# Shaping a nanobody against a ChrR-like cupin

The target is a bacterial ChrR-like cupin domain-containing protein, and the sequence used here may be a single domain of it. The binding site spans strands, loops and a short helical segment, with a mix of charged, polar and hydrophobic residues.

Target sequence: MTDIFMAAMKDGDVVTFHTVETSKQEWEYGGSEGFWLKRLYDRPKAREQTFLMKVDAGAHAESHAHDQTEQIFVVDGTFYDQMRTYNAGDYVLREAGTNHTAGSATGATVLVVYTP

Starting nanobody (VHH): QVQLQESGGGLVQAGGSLTLSCAVSGLAVSDLAMGWFRQAPGKEREFVAAIARGDGRTYYTDSVKGRFTISRDNAKNTVFLQMNSLKPEDTAVYYCAASSFPFVKDYASEDWYDYWGQGTQVTVSS

Here is the predicted structure of the unmutated complex.
Amino acid sequence: MTDIFMAAMKDGDVVTFHTVETSKQEWEYGGSEGFWLKRLYDRPKAREQTFLMKVDAGAHAESHAHDQTEQIFVVDGTFYDQMRTYNAGDYVLREAGTNHTAGSATGATVLVVYTP
Amino acid sequence: QVQLQESGGGLVQAGGSLTLSCAVSGLAVSDLAMGWFRQAPGKEREFVAAIARGDGRTYYTDSVKGRFTISRDNAKNTVFLQMNSLKPEDTAVYYCAASSFPFVKDYASEDWYDYWGQGTQVTVSS
């Protein structure tokens, strides 16, 4: 990526960036009570999806599975699954097809990335 | 892996009814958004109906509203399309489709469905 970016800038090629100002977005219902999302990046043909997720204090979603690799970075607050509680700055990767719960005792904001 | 198998297609006279079924394996149907699409000969495949993951909100193309009903049975891991008041224009191959995406932006767009059945023929005679 870096080498390609440097070459494109050096050769004068147009470089396209995808940017989102999340402060200008509204939270959308995230499919479960107390879960909200802001969409950042969607490429369904590539099976990629990235969003910011806000979890209200006390919110809990029952065990479910996704057919995609799920990566989570905790931006703020605390976030848990059936294995542990994660603090801000923590990262977890869940393989496709893994059953897991999700929730927050304190409220949280997390970055969620889905890839194949 | 998620697999979809349609059944229930056939020949029916105009004004009749059919129920299509889509058996799902590999994931619980409640963890998927499910859709039905159809393709008439020489035409592009078009959206018919969808049922959202979780809360089960339903969506329909205008031409089938009031005549078709999508539903699911989580215990049987199956999605249904009840088709009533059938017209010759409903003649098509009907495909079951599934979306494993946690959040579907457009239920009528094929881009959001990553699993597809083989299709079942519905023929409505006048």

All structures and effects on binding described here are computed, not measured. Residues are numbered sequentially along each chain, without an antibody numbering scheme. Each mutant is built on and compared with the reference, the best design so far.

The starting nanobody engages the target mainly through CDR3, its third binding loop. Phe101, Pro102, Phe103, Asp111 and Trp112 lie against the surface, while Ser100 and Asp114 reach target Arg47, and Tyr115 hydrogen-bonds to target Asp67.

## CDR1 and the middle of CDR3

Asp31Ser, in CDR1, leaves predicted binding essentially unchanged. Aspartate and serine both merely graze target His64 and Ala65, so the charge seems to contribute little. The starting design remains the reference.

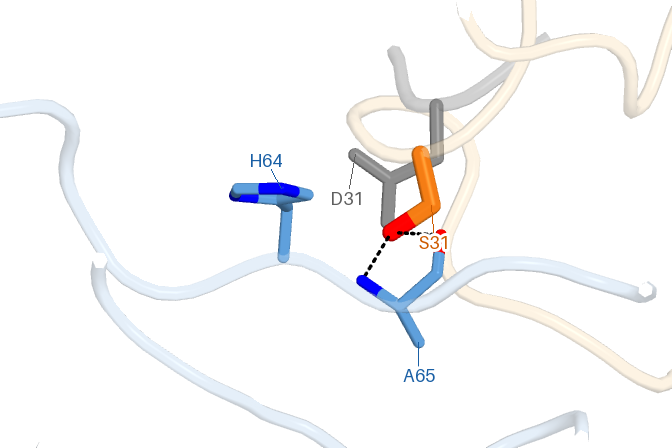
Asp31Ser beside target His64 and Ala65, with the old side chain in gray, the new one in orange and target residues in blue. In every panel, a dashed line is a polar contact in that particular model; the text follows the consensus of the predictions, so the two can differ.

Together, Pro102Gln, Val104Tyr and Asp111Trp are predicted to destabilize the complex. In the reference, Pro102 rests against target His66 and Tyr114, Val104 skims target Arg39, and Asp111 lies against target Pro44 and Lys45. The mutant cannot be placed reliably, so its contacts are unknown. Losing proline's rigidity or adding aromatic bulk could disturb CDR3, but no single substitution can be blamed.

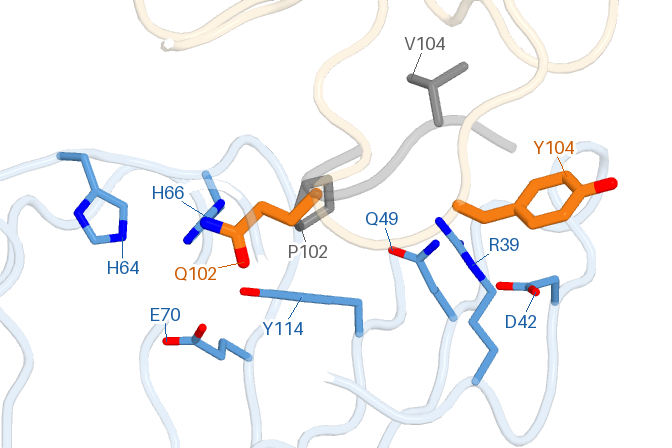
Pro102Gln and Val104Tyr, overlaid on the reference pose, near target Arg39, His66 and Tyr114.

Predicted binding is also weaker with Leu27Ile, Asp31Ala and Ser100Ile. The original CDR1 residues make only glancing contact, whereas Ser100 hydrogen-bonds to target Arg47. Isoleucine has no hydroxyl to offer, which is a plausible cause, although the mutant's pose is uncertain and the substitutions are not separated.

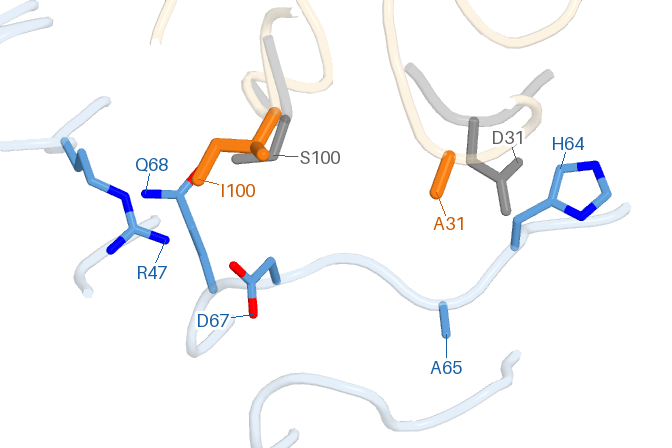
Ser100Ile and Asp31Ala with target Arg47, His64, Ala65, Asp67 and Gln68.

Asp31Asn makes no appreciable difference to predicted binding. The amide brushes target Ala65 and no longer reaches target His64. Hydrogen bonds appear elsewhere, from binder Asp55 to target Tyr29 and from binder Ser100 to target Asp67, but bring no net benefit, and the substitution is not kept.

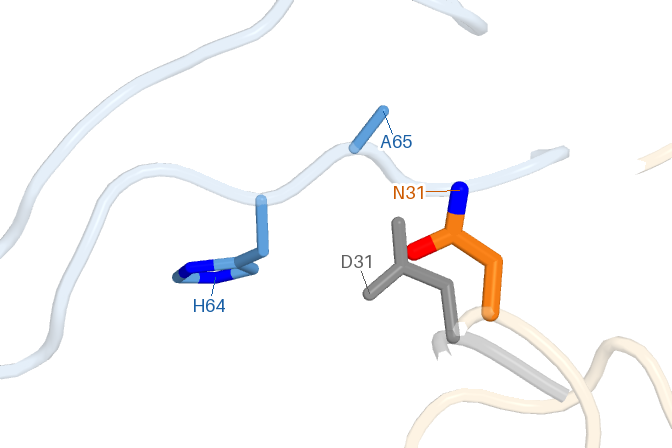
Asp31Asn next to target His64 and Ala65.

## Around target Arg47 and the helix

Phe101Leu is predicted to strengthen binding. The phenylalanine lies against target Pro44, Arg47 and Gln68, and leucine keeps the contacts with Pro44 and Arg47. Binder Leu27 now meets target Asp67, and the hydrogen bonds seen with Asp31Asn appear again. Since those bonds brought no gain before, the advantage may come from a smaller hydrophobic side chain fitting more comfortably. This mutant becomes the reference.

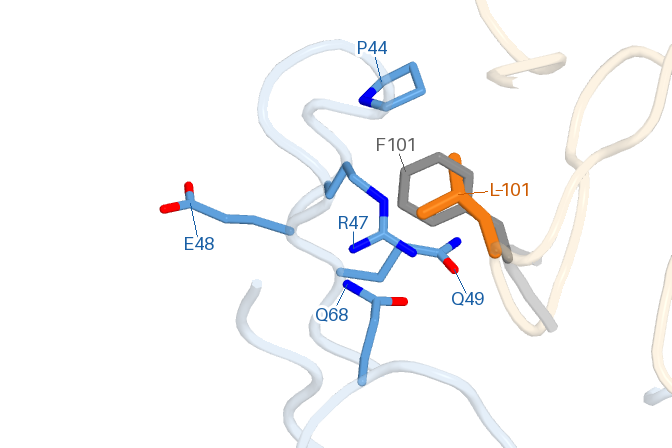
Phe101Leu among target Pro44, Arg47, Glu48, Gln49 and Gln68.

With Asp114Asn, predicted binding stays about level. The salt bridge to target Arg47 gives way to faint contact with target Arg47 and Asp67, and binder Trp112 loses its contact with target Gln49. An exposed salt bridge often earns little once the cost of shedding water is paid, which may apply here. The reference is unchanged.

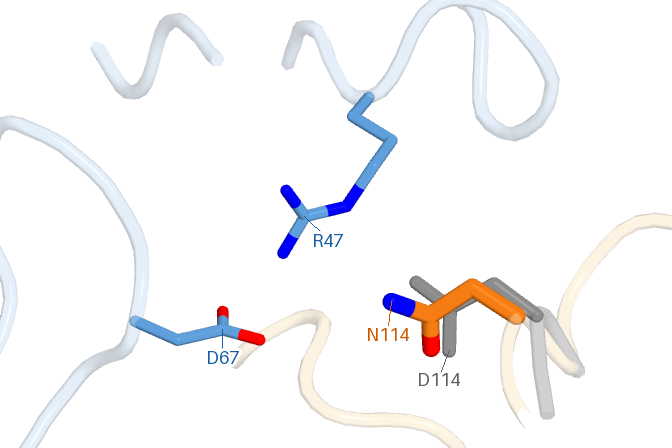
Asp114Asn with target Arg47 and Asp67.

Combining Asp31Ser, Ser109Asn and Asp114Asn is likewise predicted to be neutral. Ser31 now hydrogen-bonds to the backbone of target Ala65, binder position 109 has no lasting contact with either side chain, and the bridge to target Arg47 is again lost. Binder Leu101 gains contact with target Gln49 as Trp112 loses it, and the backbones of binder Phe103 and Val104 release target Arg39. Gains and losses may cancel, and the mutant is set aside.

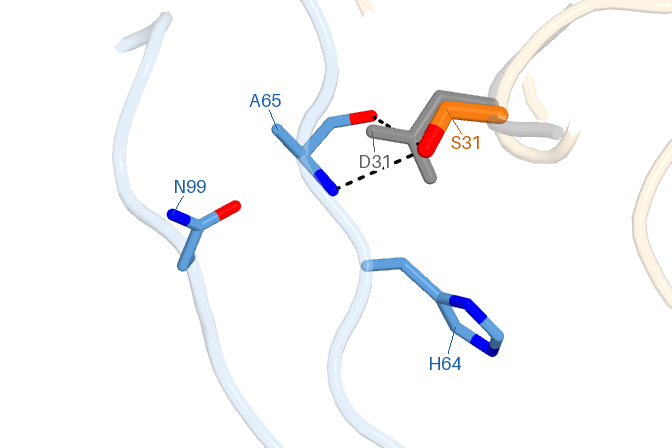
Asp31Ser near target His64, Ala65 and Asn99.

Asp111His is predicted to weaken binding. In the current reference, the aspartate lies against target Lys45 and forms a salt bridge with it. A bulkier, mostly neutral histidine may suit this spot less well, but the mutant's placement is too uncertain to show what happens. Asp111 stays.

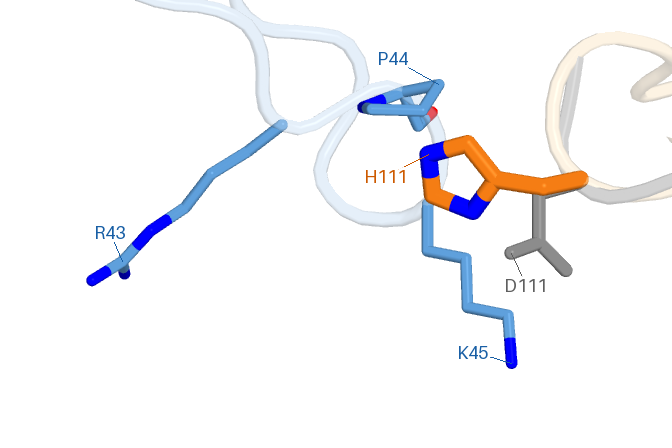
Asp111His, overlaid on the reference pose, beside target Arg43, Pro44 and Lys45.

## Target His66 and the charged side chains

The mutant carrying Asp31Ser, Arg53Tyr and Lys105Arg is predicted to stabilize the complex greatly. Ser31 hydrogen-bonds to the backbone of target Ala65. In CDR2, Tyr53 trades arginine's hydrogen bonds with target Ala65 and His66 for packing against that histidine. Arg105 lies along target Arg39, as the lysine did, and adds a salt bridge to target Asp42.

Nearby, binder Asp55 gains a backbone hydrogen bond to target Gly31, binder Ser100 switches its hydrogen bond from target Asp67 to Gln68, and binder Leu101 reaches target Glu48. Asp31Ser was neutral earlier, which points toward the aromatic packing or the new salt bridge, but their shares cannot be separated. All three substitutions enter the reference.

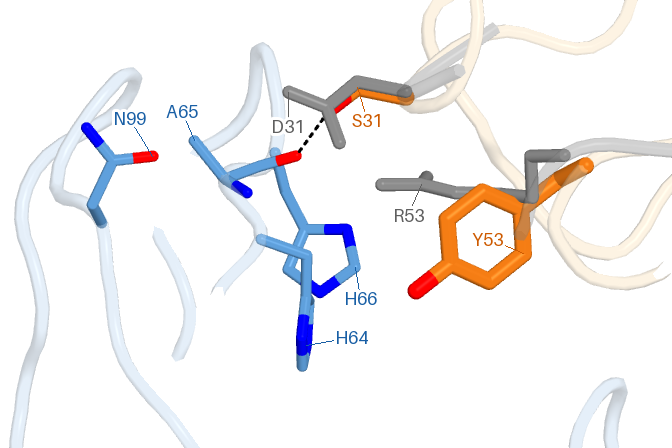
Arg53Tyr and Asp31Ser with target His64, Ala65, His66 and Asn99.

Predicted binding is weaker after Arg105Tyr. The ring still rests against target Arg39 but cannot form the salt bridge to target Asp42. The backbone bonds from binder Phe103 and Val104 to target Arg39 also disappear, as does the contact of Phe103 with target Met53. A positive side chain here may help seat the neighboring stretch of CDR3, and Arg105 is retained.

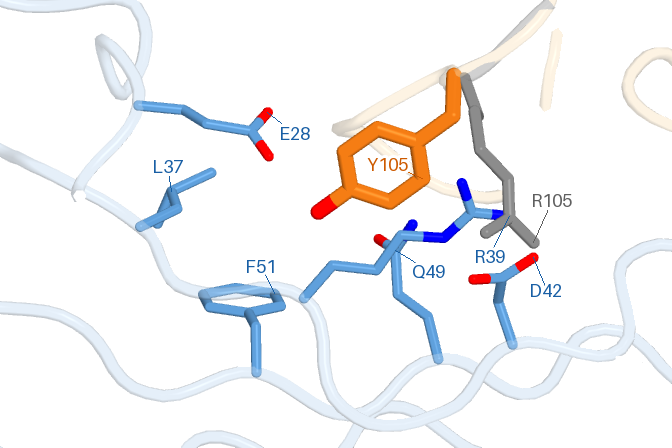
Arg105Tyr near target Leu37, Arg39, Asp42, Gln49 and Phe51.

Asp114Asn, made on this reference, is predicted to strengthen binding and is carried forward. Asparagine stays against target Arg47 and replaces the salt bridge with a hydrogen bond. Binder Ser99 also gains a hydrogen bond to that arginine, while binder Asp111 loses its bridge to target Lys45. Earlier, the same substitution was neutral and left the amide only loosely in touch. The intervening changes probably position it better, so a neutral substitution can be worth retesting in a new background.

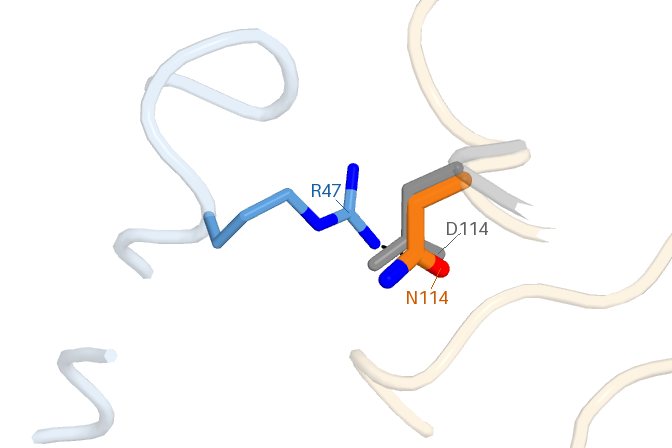
Asp114Asn beside target Arg47.

## CDR3 across the target's strands and adjoining loop

Val104Glu is predicted to destabilize the complex severely, and is discarded. Valine hydrogen-bonds to target Arg39 through its backbone. Glutamate might look like a natural partner for that arginine, yet the mutant has no dependable pose, and the contacts do not explain the loss. Repulsion from nearby target Asp42 is one possibility.

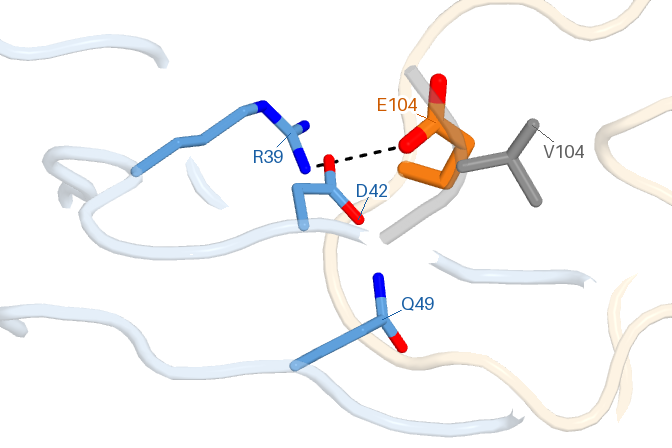
Val104Glu with target Arg39, Asp42 and Gln49.

With Phe103Asp, predicted binding is far weaker. The phenylalanine nestles among target Gly30, Leu37, Phe51, Met53 and Tyr114. Aspartate keeps only Leu37 from this group, although it gains a salt bridge to target Arg39. The new charge pair apparently cannot repay the removal of a large ring from a hydrophobic patch, so Phe103 stays.

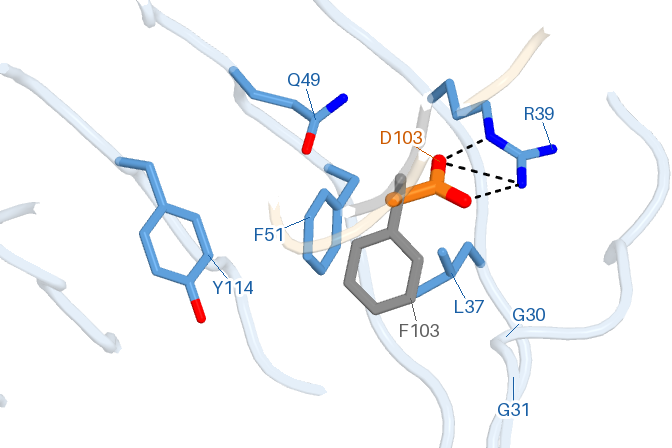
Phe103Asp among target Gly30, Leu37, Arg39, Gln49, Phe51 and Tyr114.

Leu101Glu is also predicted to weaken binding sharply. By now the leucine fits against target Pro44, Arg47, Glu48, Gln49, Gln68 and Tyr114. Glutamate forms a salt bridge with target Arg47 and a hydrogen bond with target Gln49 but gives up most of that packing. Even polar neighbors offer nonpolar surface along their carbon chains, and leucine, which is kept, seems to use it well.

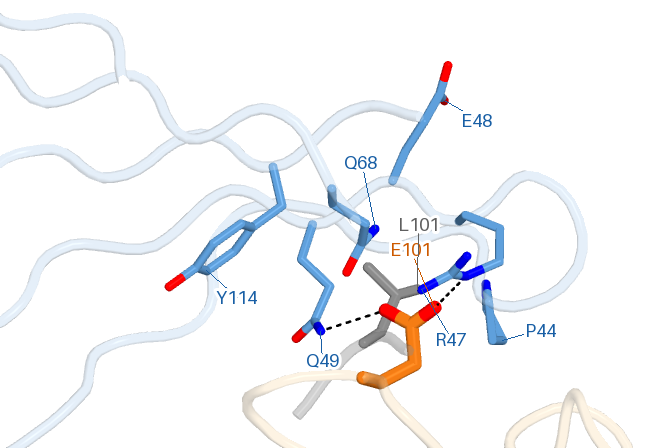
Leu101Glu among target Pro44, Arg47, Glu48, Gln49, Gln68 and Tyr114.

Ser100Arg leaves predicted binding much weaker. The small serine hydrogen-bonds to target Arg47 and Gln68. Arginine loses those bonds and instead stretches along target Ala65, His66 and Asp67, forming a salt bridge with the last. Binder Ser31 and Ser99 lose their hydrogen bonds too, suggesting that the long side chain disrupts a close-fitting polar network. The reference keeps its serine.

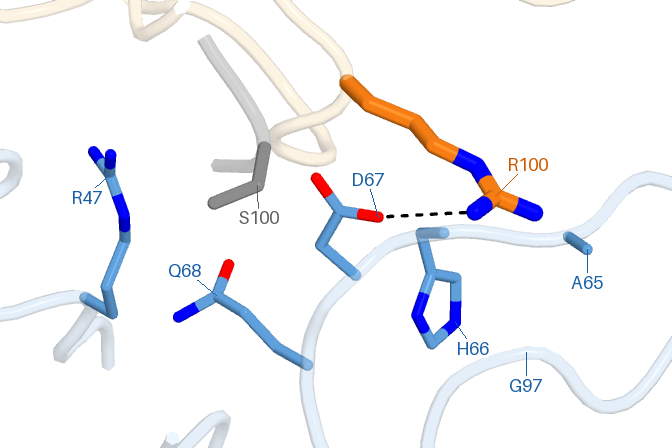
Ser100Arg with target Arg47, Ala65, His66, Asp67 and Gln68.

## CDR2 and the target's glycine loop

Asp55Tyr is predicted to destabilize the complex substantially. Aspartate both rests against and hydrogen-bonds to target Tyr29, while its backbone pairs with that of target Gly31. The new tyrosine makes no sustained contact with the target. Its ring probably cannot fit where the short polar side chain does, and Asp55 remains.

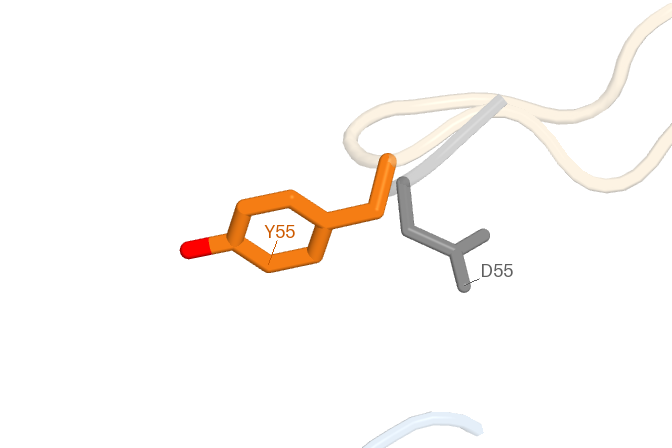
Asp55Tyr, with the reference binder overlaid on the mutant's pose and no target residue close enough to be drawn.

Predicted binding is far weaker with Gly54Glu as well. Both residues only graze target Gly31, so the direct contact explains little. Elsewhere, binder Asp55 loses its packing against target Tyr29, and binder Ser31 and Ser99 lose their hydrogen bonds. Glycine, which is kept, may permit a backbone shape or close approach that larger residues hinder.

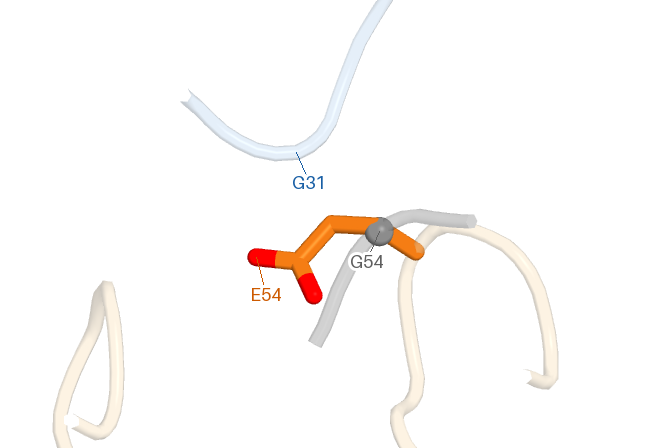
Gly54Glu next to target Gly31.

Gly54Leu, Ser99Asp and Tyr115Phe together are predicted to weaken binding greatly. Leu54 gains packing against target Gly31, but Asp99 loses serine's hydrogen bond to target Arg47. Phe115 lacks tyrosine's hydroxyl and loses the bond to target Asp67. Either polar loss could matter, as could replacing the glycine, and this mutant cannot distinguish them. None of the three is kept.

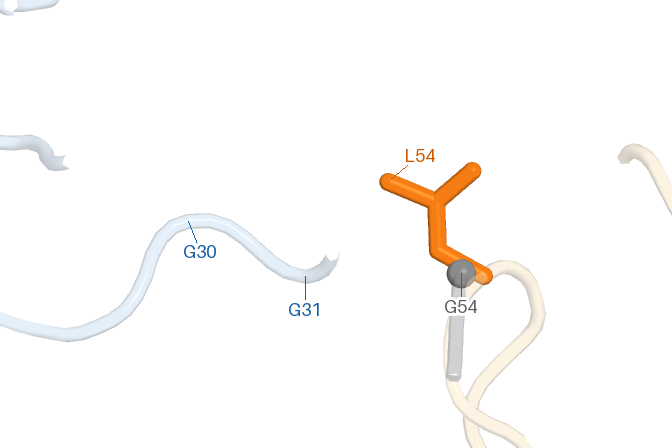
Gly54Leu beside target Gly30 and Gly31.

## The whole interface

The best design carries Asp31Ser, Arg53Tyr, Phe101Leu, Lys105Arg and Asp114Asn. Its predicted binding is far stronger than that of the starting nanobody, and its interface is modelled with confidence.

Final sequence: QVQLQESGGGLVQAGGSLTLSCAVSGLAVSSLAMGWFRQAPGKEREFVAAIAYGDGRTYYTDSVKGRFTISRDNAKNTVFLQMNSLKPEDTAVYYCAASSLPFVRDYASEDWYNYWGQGTQVTVSS

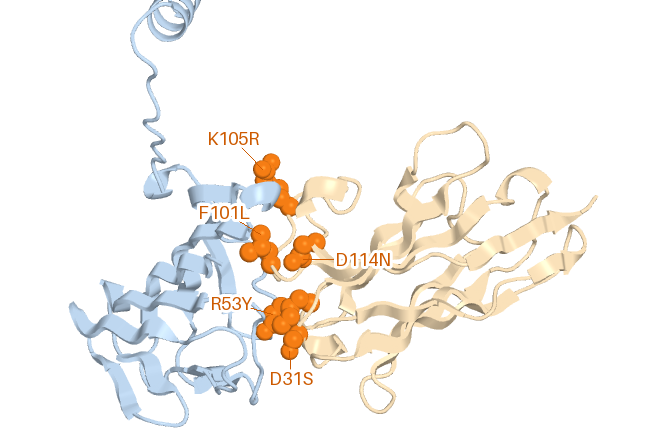
The final complex, with the target in pale blue, the binder in pale orange and side chains that differ from the start as orange spheres.

The predictions favor a binder with a hydrophobic center in CDR3: leucine at 101, against target Pro44 and Arg47, and phenylalanine at 103, on the patch around target Leu37, Phe51 and Met53. Around this center they favor compact polar residues, with binder Ser99, Ser100 and Asn114 hydrogen-bonding to target Arg47, and a positive side chain at 105 to pair with target Asp42. Binder Pro102, Val104, Asp111, Trp112 and Tyr115 complete this surface, although only Val104 and Asp111 are tested individually.

In CDR2, the favored arrangement is glycine at 54 and aspartate at 55, alongside a tyrosine at 53 whose support comes from a combined mutant. Binder position 31 tolerates aspartate, asparagine or serine.

The predictions argue against acidic residues at binder positions 54, 101, 103 and 104, and against bulky replacements at 55, 100 and 111. Although the site offers many charged partners, a new salt bridge is a poor trade in these models when it costs hydrophobic packing or the surrounding hydrogen bonds.